# Nanobody variants against a 4-hydroxybenzoyl-CoA thioesterase

The target is a 4-hydroxybenzoyl-CoA thioesterase protein from Gammaproteobacteria.

Target sequence: MARTDDWDIDTPFVTRFVVGEAHIDRLNHMNNAVYLSFLEKVAWQHTEALGIGWQSYVDLDAACVVHRHELDYLIPAYLGDELDVATWIEENDGRLAMWRGFQMRRVADGRTIFRARTHYVTVKLSNGRPRRMPQMFVDAYRPAVAKAQ

Starting nanobody, numbered sequentially along the chain: QVQLVESGGGLVQAGGSLRLSCAASGLTLSTATMAWFRRAPGKEREFVAAITWDGGSTYYADSVKGRFTISRDHAKNTVSLQMNSLRPEDTAVYYCAANVSRFFLVPVSANGVDYWGQGTRVTVSA

Modelled complex:
Amino acid sequence: MARTDDWDIDTPFVTRFVVGEAHIDRLNHMNNAVYLSFLEKVAWQHTEALGIGWQSYVDLDAACVVHRHELDYLIPAYLGDELDVATWIEENDGRLAMWRGFQMRRVADGRTIFRARTHYVTVKLSNGRPRRMPQMFVDAYRPAVAKAQ
Amino acid sequence: QVQLVESGGGLVQAGGSLRLSCAASGLTLSTATMAWFRRAPGKEREFVAAITWDGGSTYYADSVKGRFTISRDHAKNTVSLQMNSLRPEDTAVYYCAANVSRFFLVPVSANGVDYWGQGTRVTVSA
């Protein structure tokens, strides 16, 4: 049996999903747009686990909004596959912007099938204009600890 | 505001059957995946079964396939788990769970659940 691929960082936030019928295109592979849906859900779940919720956005008049996605499709996913979807904070400048990393691993063989990075900017919830990142976000969105070498 | 309320737990002898029910309120069900998880004493919550609300697609943990059946009732906004051929290792608190997304995500780990019920105890005696 092939070795399970490592996560790119030591302790990511991980959620497991199964690929269902609604996710499959006519070529019997997971539709490329569906990957972003998993990323969006896992990112929000991680944000909540870090203590930031919708009420936090409202109270602070602040939100992190997507500026850019970088996606690498490595191995197709198929109906019935179980996927571990990992995310972590990759970078945070402490002022305006942060990056999340993502990695999907197929459970059956432990192989990485997908990687992504997403760039976020901080905006006022009320009007969408850029604003300084609240201290709550700076404290919560801490970059992940790199794996020991 | 979102409430998931389980019922139907109890004590049953091995080989017996129970039917659990979960009433959902305050939730937009058209994009929901409803699920059952369970927690045995000293263990983490583990996935049991899921059903997508609109599509009716079902998913089962290997340990319960062929014995448990998940179903939904659109008129009553309920999801049910029929548990047959029960074993002592099925003893656990059973939780109703929901994931709400426009993409019909099917969570098979606790991190993927948006809303939990309070749980109902099932005890299977030898």

All structures and binding effects described here are computed predictions, and none has been measured.

## 1. What does L105H do in CDR3?

It is predicted to weaken binding, so the starting design remains the running best. The binder's Leu105 rests against Phe17, Phe38 and Lys41 of the target, where the aromatic rings and the lysine's hydrocarbon stem suit a nonpolar side chain. The histidine variant cannot be placed reliably on the target. A likely reason is that its polar ring is a poor match for this greasy surface.

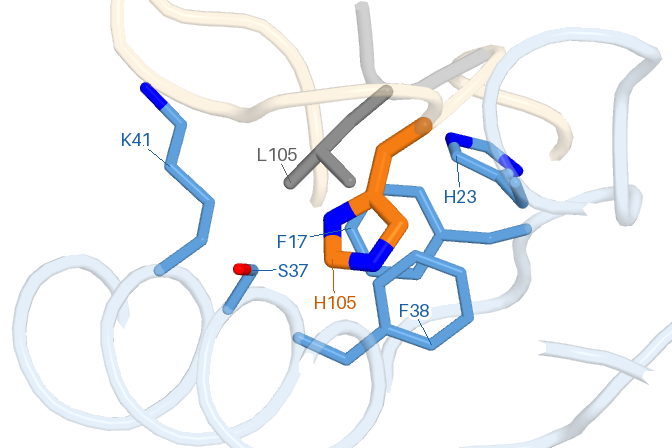
L105H laid onto the earlier design's pose near target Phe17, Phe38 and Lys41, with the old side chain in gray, the new one in orange and target residues in blue. Each close-up shows one of several predicted models, with close polar atoms joined by dashes; the text counts only contacts that most of the models share.

## 2. How does the neighboring change V106Y fare?

Predicted binding is reduced, and valine stays. The binder's Val106 makes a backbone-to-backbone hydrogen bond with target Val18 and also packs against it. With tyrosine, the calculation finds no dependable arrangement of the complex. Valine's compact, beta-branched shape favors an extended backbone, so a long aromatic side chain may fit poorly and unsettle the pairing.

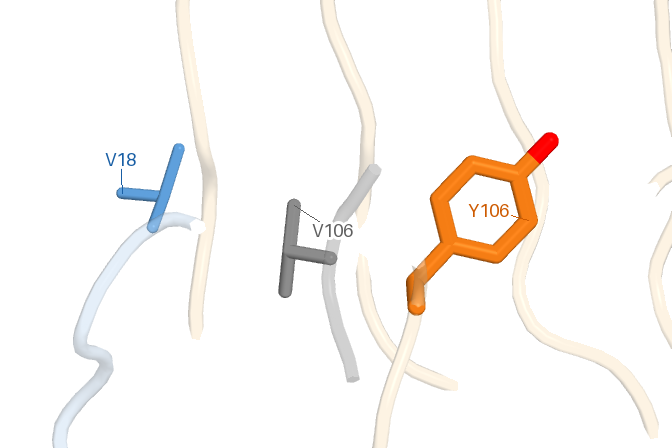
V106Y shown with target Val18.

## 3. What happens when G55R adds a side chain to CDR2?

Predicted binding is improved, and Arg55 joins the running best. The binder's Gly55 has no consistent contact with the target, while the arginine just brushes target Glu21. A positive charge near that acidic residue could help, but so faint a contact does not fully explain the gain.

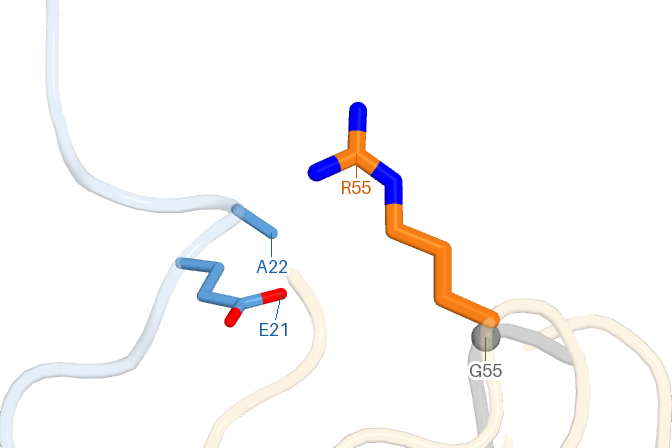
G55R shown with target Glu21 and Ala22.

## 4. What is the effect of N99F at the start of CDR3?

The change is strongly disfavored by the calculation and is dropped. The binder's Asn99 only grazes target Phe17 and Lys41, and the phenylalanine variant has no well-defined position on the target. A light contact need not mean there is room to fill. The ring may crowd the base of the loop, or the position may need a polar group.

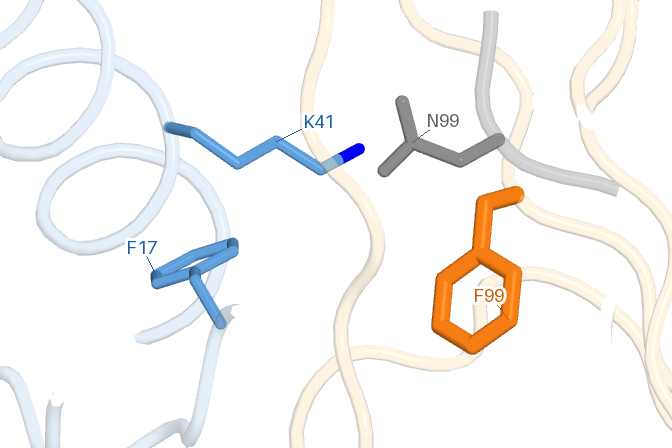
N99F shown with target Phe17 and Lys41.

## 5. How does N111F, later in CDR3, affect binding?

Predicted binding is greatly reduced, so asparagine is kept. The binder's Asn111 lies against target Phe13 and Thr15 and hydrogen-bonds to the backbone of target Val14, while its own backbone bonds to target Gln45. No trustworthy pose emerges for the variant. A phenylalanine side chain cannot replace the amide's hydrogen bond, and that loss, together with the added bulk, probably outweighs any extra nonpolar surface.

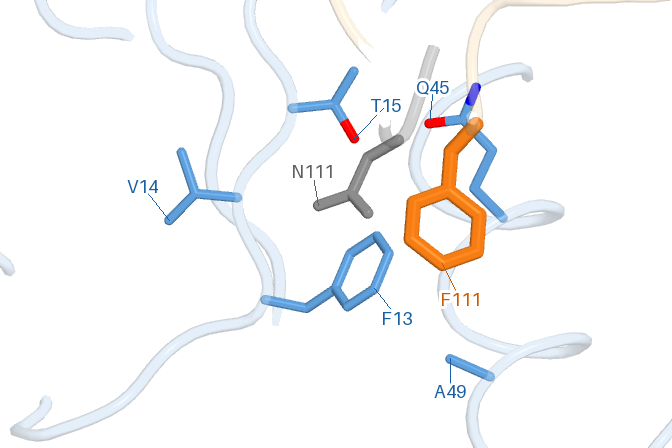
N111F shown with target Phe13, Val14, Thr15 and Gln45.

## 6. What comes of replacing the CDR3 proline in P107A?

This is expected to hurt binding substantially, and the running best keeps its proline. The binder's Pro107 packs against the ring of target Phe17, whereas the alanine variant's placement is uncertain. Alanine offers less surface to that ring and leaves the backbone freer to move. Either effect could contribute, and this variant does not separate them.

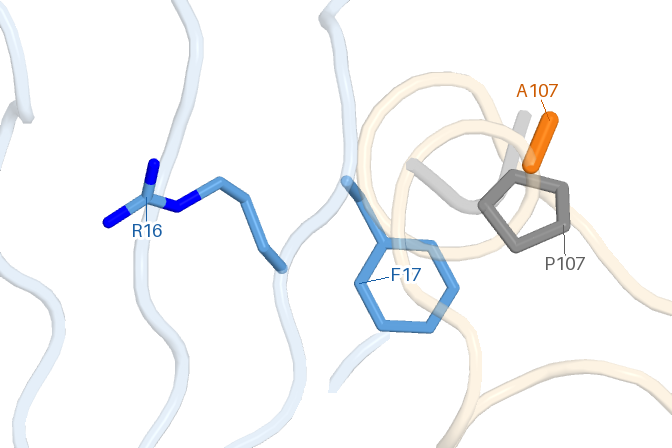
P107A laid onto the earlier design's pose, with target Arg16 and Phe17.

## 7. What does a larger side chain do in V100Y?

Predicted binding is essentially unchanged, so the change is not carried forward. In the running best, Val100 of CDR3 makes only glancing contact with target Lys41. Tyr100 hydrogen-bonds to that lysine through its backbone, as valine also does in the starting design. The bond needs no particular side chain, and the ring appears to be tolerated without adding anything to the interface.

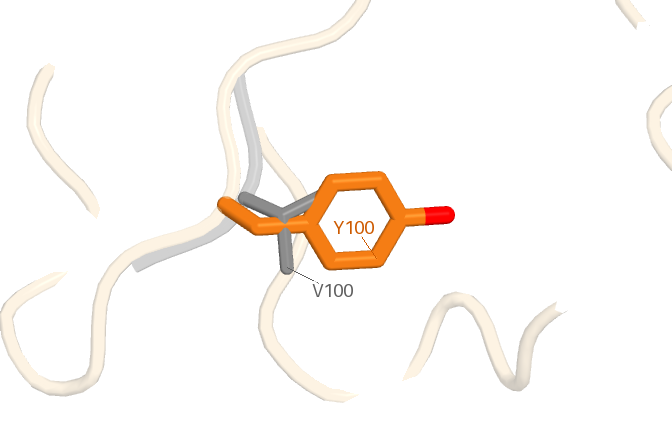
V100Y, with no target residue close enough to be drawn.

## 8. How does one aromatic residue compare with another in Y59W?

The exchange is computed to be unfavorable, and tyrosine remains. Tyr59, in the binder's CDR2, leans on target Val18, the residue that also pairs with CDR3. The tryptophan variant yields no reliable model of the complex. Its wider ring system may be hard to accommodate where the loops meet on the target.

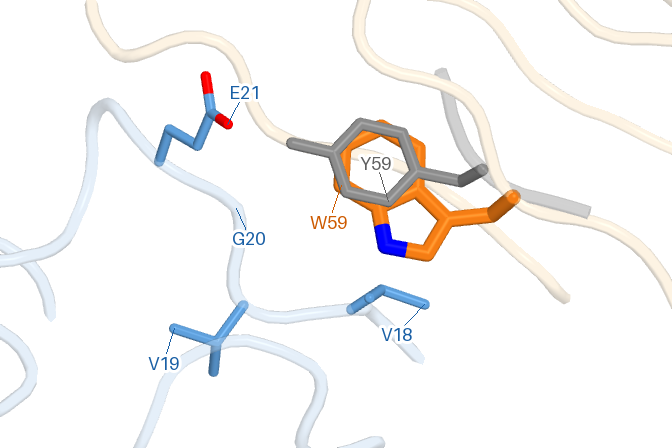
Y59W shown with target Val18, Val19, Gly20 and Glu21.

## 9. What happens when F104G removes a CDR3 side chain?

Predicted binding is greatly improved, and the running best now carries G55R/F104G. The binder's Phe104 packs against target Ala22 and makes a backbone hydrogen bond to target His23. Gly104 gives up the packing but keeps the bond. Elsewhere, the binder's Arg55 now settles against target Ala22, and its Phe103 gains contact with target Val34.

The ring at position 104 may have been keeping these other side chains from the surface, or glycine may allow a more comfortable turn in the loop. A side chain can touch the target and still carry a net cost.

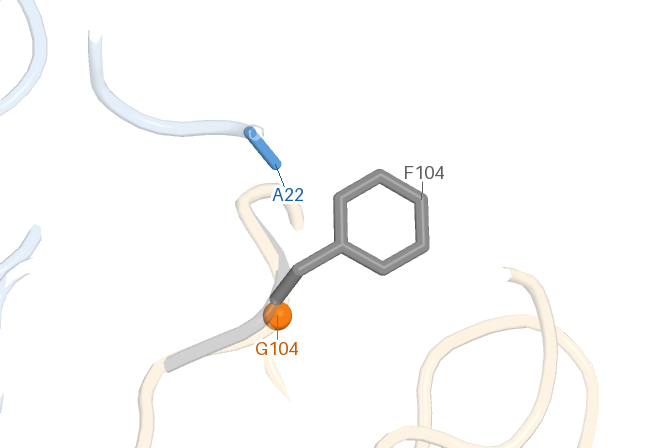
F104G shown with target Ala22.

## 10. What does one extra carbon do in V106I?

It is predicted to strengthen binding, and Ile106 is added to the running best. Like valine, isoleucine pairs its backbone with target Val18 and packs against that residue, but it also reaches target His23. It seems to preserve the useful beta-branched shape while filling a little more space. Set beside the tyrosine variant, this suggests that the position has room for modest growth only.

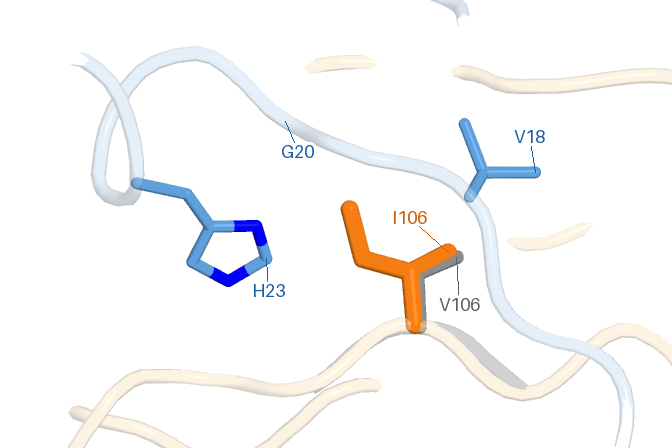
V106I shown with target Val18, Gly20 and His23.

## 11. How does V108F fare further along CDR3?

The calculation disfavors it heavily, and valine is retained. The binder's Val108 forms a main-chain hydrogen bond with the backbone of target Arg16 and nestles against target Arg16, Phe17 and Val18. With phenylalanine, no convincing bound arrangement is found. The larger ring plausibly pushes apart backbones that must lie close together to pair.

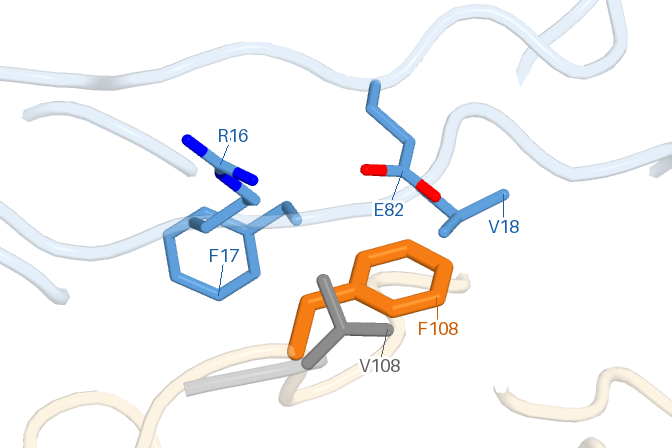
V108F laid onto the earlier design's pose, with target Arg16, Phe17, Val18 and Glu82.

## 12. What follows when P107F trades proline for an aromatic ring?

Predicted binding is reduced, leaving the running best as it is. Phe107 still packs against target Phe17, as proline does, but its neighbors in CDR3 lose contacts. The binder's Gly104 no longer hydrogen-bonds to target His23, Ile106 stops packing against that histidine, and Val108 loses its contact with target Phe17. This pattern suggests that proline helps hold the surrounding loop in shape as well as touching the target itself.

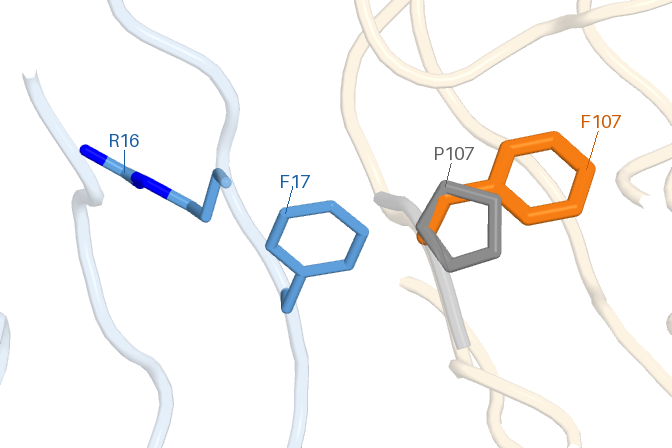
P107F shown with target Arg16 and Phe17.

## 13. What does a shorter polar side chain do in N99S?

The change is favored by the calculation, and Ser99 enters the running best. Where the binder's Asn99 only skims target Phe17 and Lys41, serine makes a hydrogen bond to Lys41. The binder's Leu105 also gains packing against target His23. A small hydroxyl-bearing side chain may meet the lysine at a better angle and let the loop settle, which would also fit the poor result with bulky, nonpolar phenylalanine.

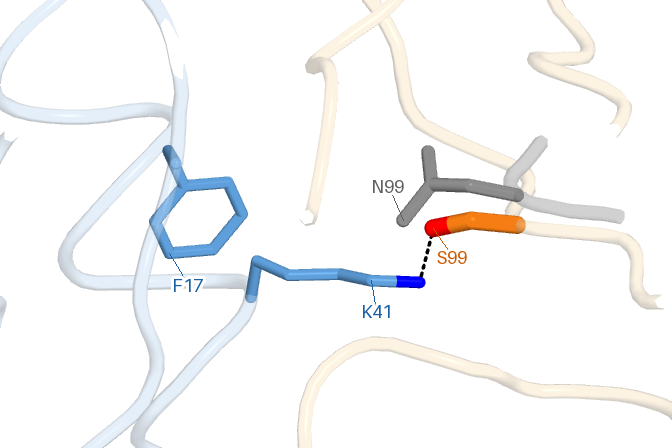
N99S shown with target Phe17 and Lys41.

## 14. How does S109Y in CDR3 affect the design?

It is predicted to weaken binding sharply and is not kept. The binder's Ser109 lies against target Arg16 and hydrogen-bonds to its backbone. Tyrosine packs against target Thr15 and Arg16 and still bonds to Arg16, though no longer to its backbone. The binder also gains a contact from Tyr59 to target Gly20 and a hydrogen bond from Asn111 to target Thr15.

Against these gains, the binder's Ile106 loses its packing with target His23, and Val108 loses its packing with target Val18. The tyrosine may shift the loop, trading a close central fit for less valuable contacts around it.

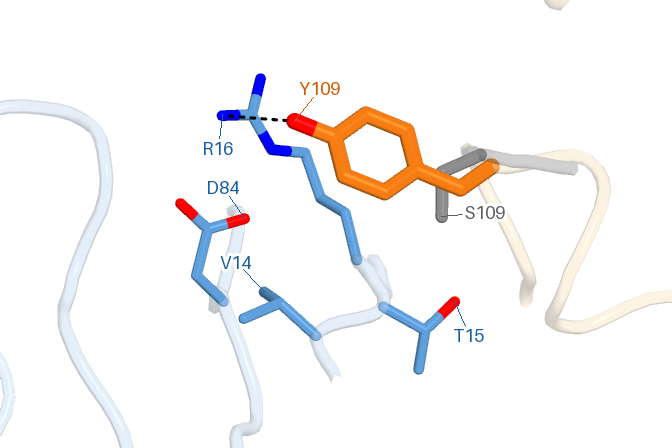
S109Y shown with target Val14, Thr15, Arg16 and Asp84.

## 15. What happens when P107D puts a charge into CDR3?

The result is computed to be highly unfavorable, so proline stays. The binder's Pro107 sits against target Phe17, while the aspartate variant cannot be positioned with any confidence. A carboxylate is a poor partner for a nonpolar ring, and proline's backbone restraint is lost too. All three replacements tried here reduce predicted binding, which suggests that both loop shape and nonpolar contact matter.

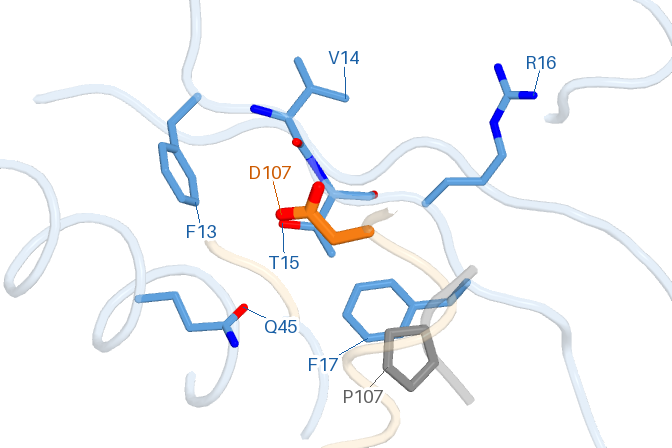
P107D laid onto the earlier design's pose, with target residues Phe13 through Phe17 and Gln45.

## The final design and what this target wants

The best design of the series carries G55R/N99S/F104G/V106I. Its predicted binding is greatly improved over the start, and its interface is modelled with confidence.

Final sequence: QVQLVESGGGLVQAGGSLRLSCAASGLTLSTATMAWFRRAPGKEREFVAAITWDRGSTYYADSVKGRFTISRDHAKNTVSLQMNSLRPEDTAVYYCAASVSRFGLIPVSANGVDYWGQGTRVTVSA

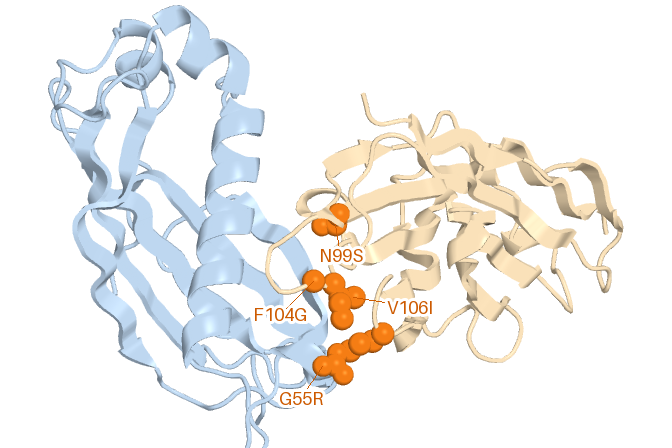
The whole final complex, with the target in pale blue, the binder in pale orange and the side chains that differ from the start as orange spheres.

The predictions favor a binder whose CDR3 lies closely along the target strand containing Arg16, Phe17 and Val18. Beta-branched residues suit binder positions 106 and 108, which pair with that strand's backbone, and isoleucine is preferred at 106. Proline between them and leucine at 105 supply nonpolar contact with target Phe17. Compact polar side chains, Ser109 and Asn111, add hydrogen bonds to the target's backbone.

Toward the target's helices, the predictions favor glycine at binder position 104, which keeps a backbone bond to target His23 while the binder's Phe103 packs against target Val34 and Ser37. Serine at 99 bonds to target Lys41, which also forms a salt bridge with the binder's Asp114. In CDR2, arginine is favored at 55, beside target Ala22, and tyrosine at 59, against target Val18, while Ser57 bonds to target Glu21. The roles of binder Ser57, Phe103 and Asp114 rest on modelled contacts alone, since no variant changes them.

The calculations disfavor replacing the binder's Pro107, putting a polar ring at 105, enlarging the ring at 59, or introducing aromatic bulk at 99, 106, 108, 109 or 111. They favor side chains sized to keep the loop's backbone close to the target, with nonpolar groups against its nonpolar surface and small polar groups where hydrogen bonds are available.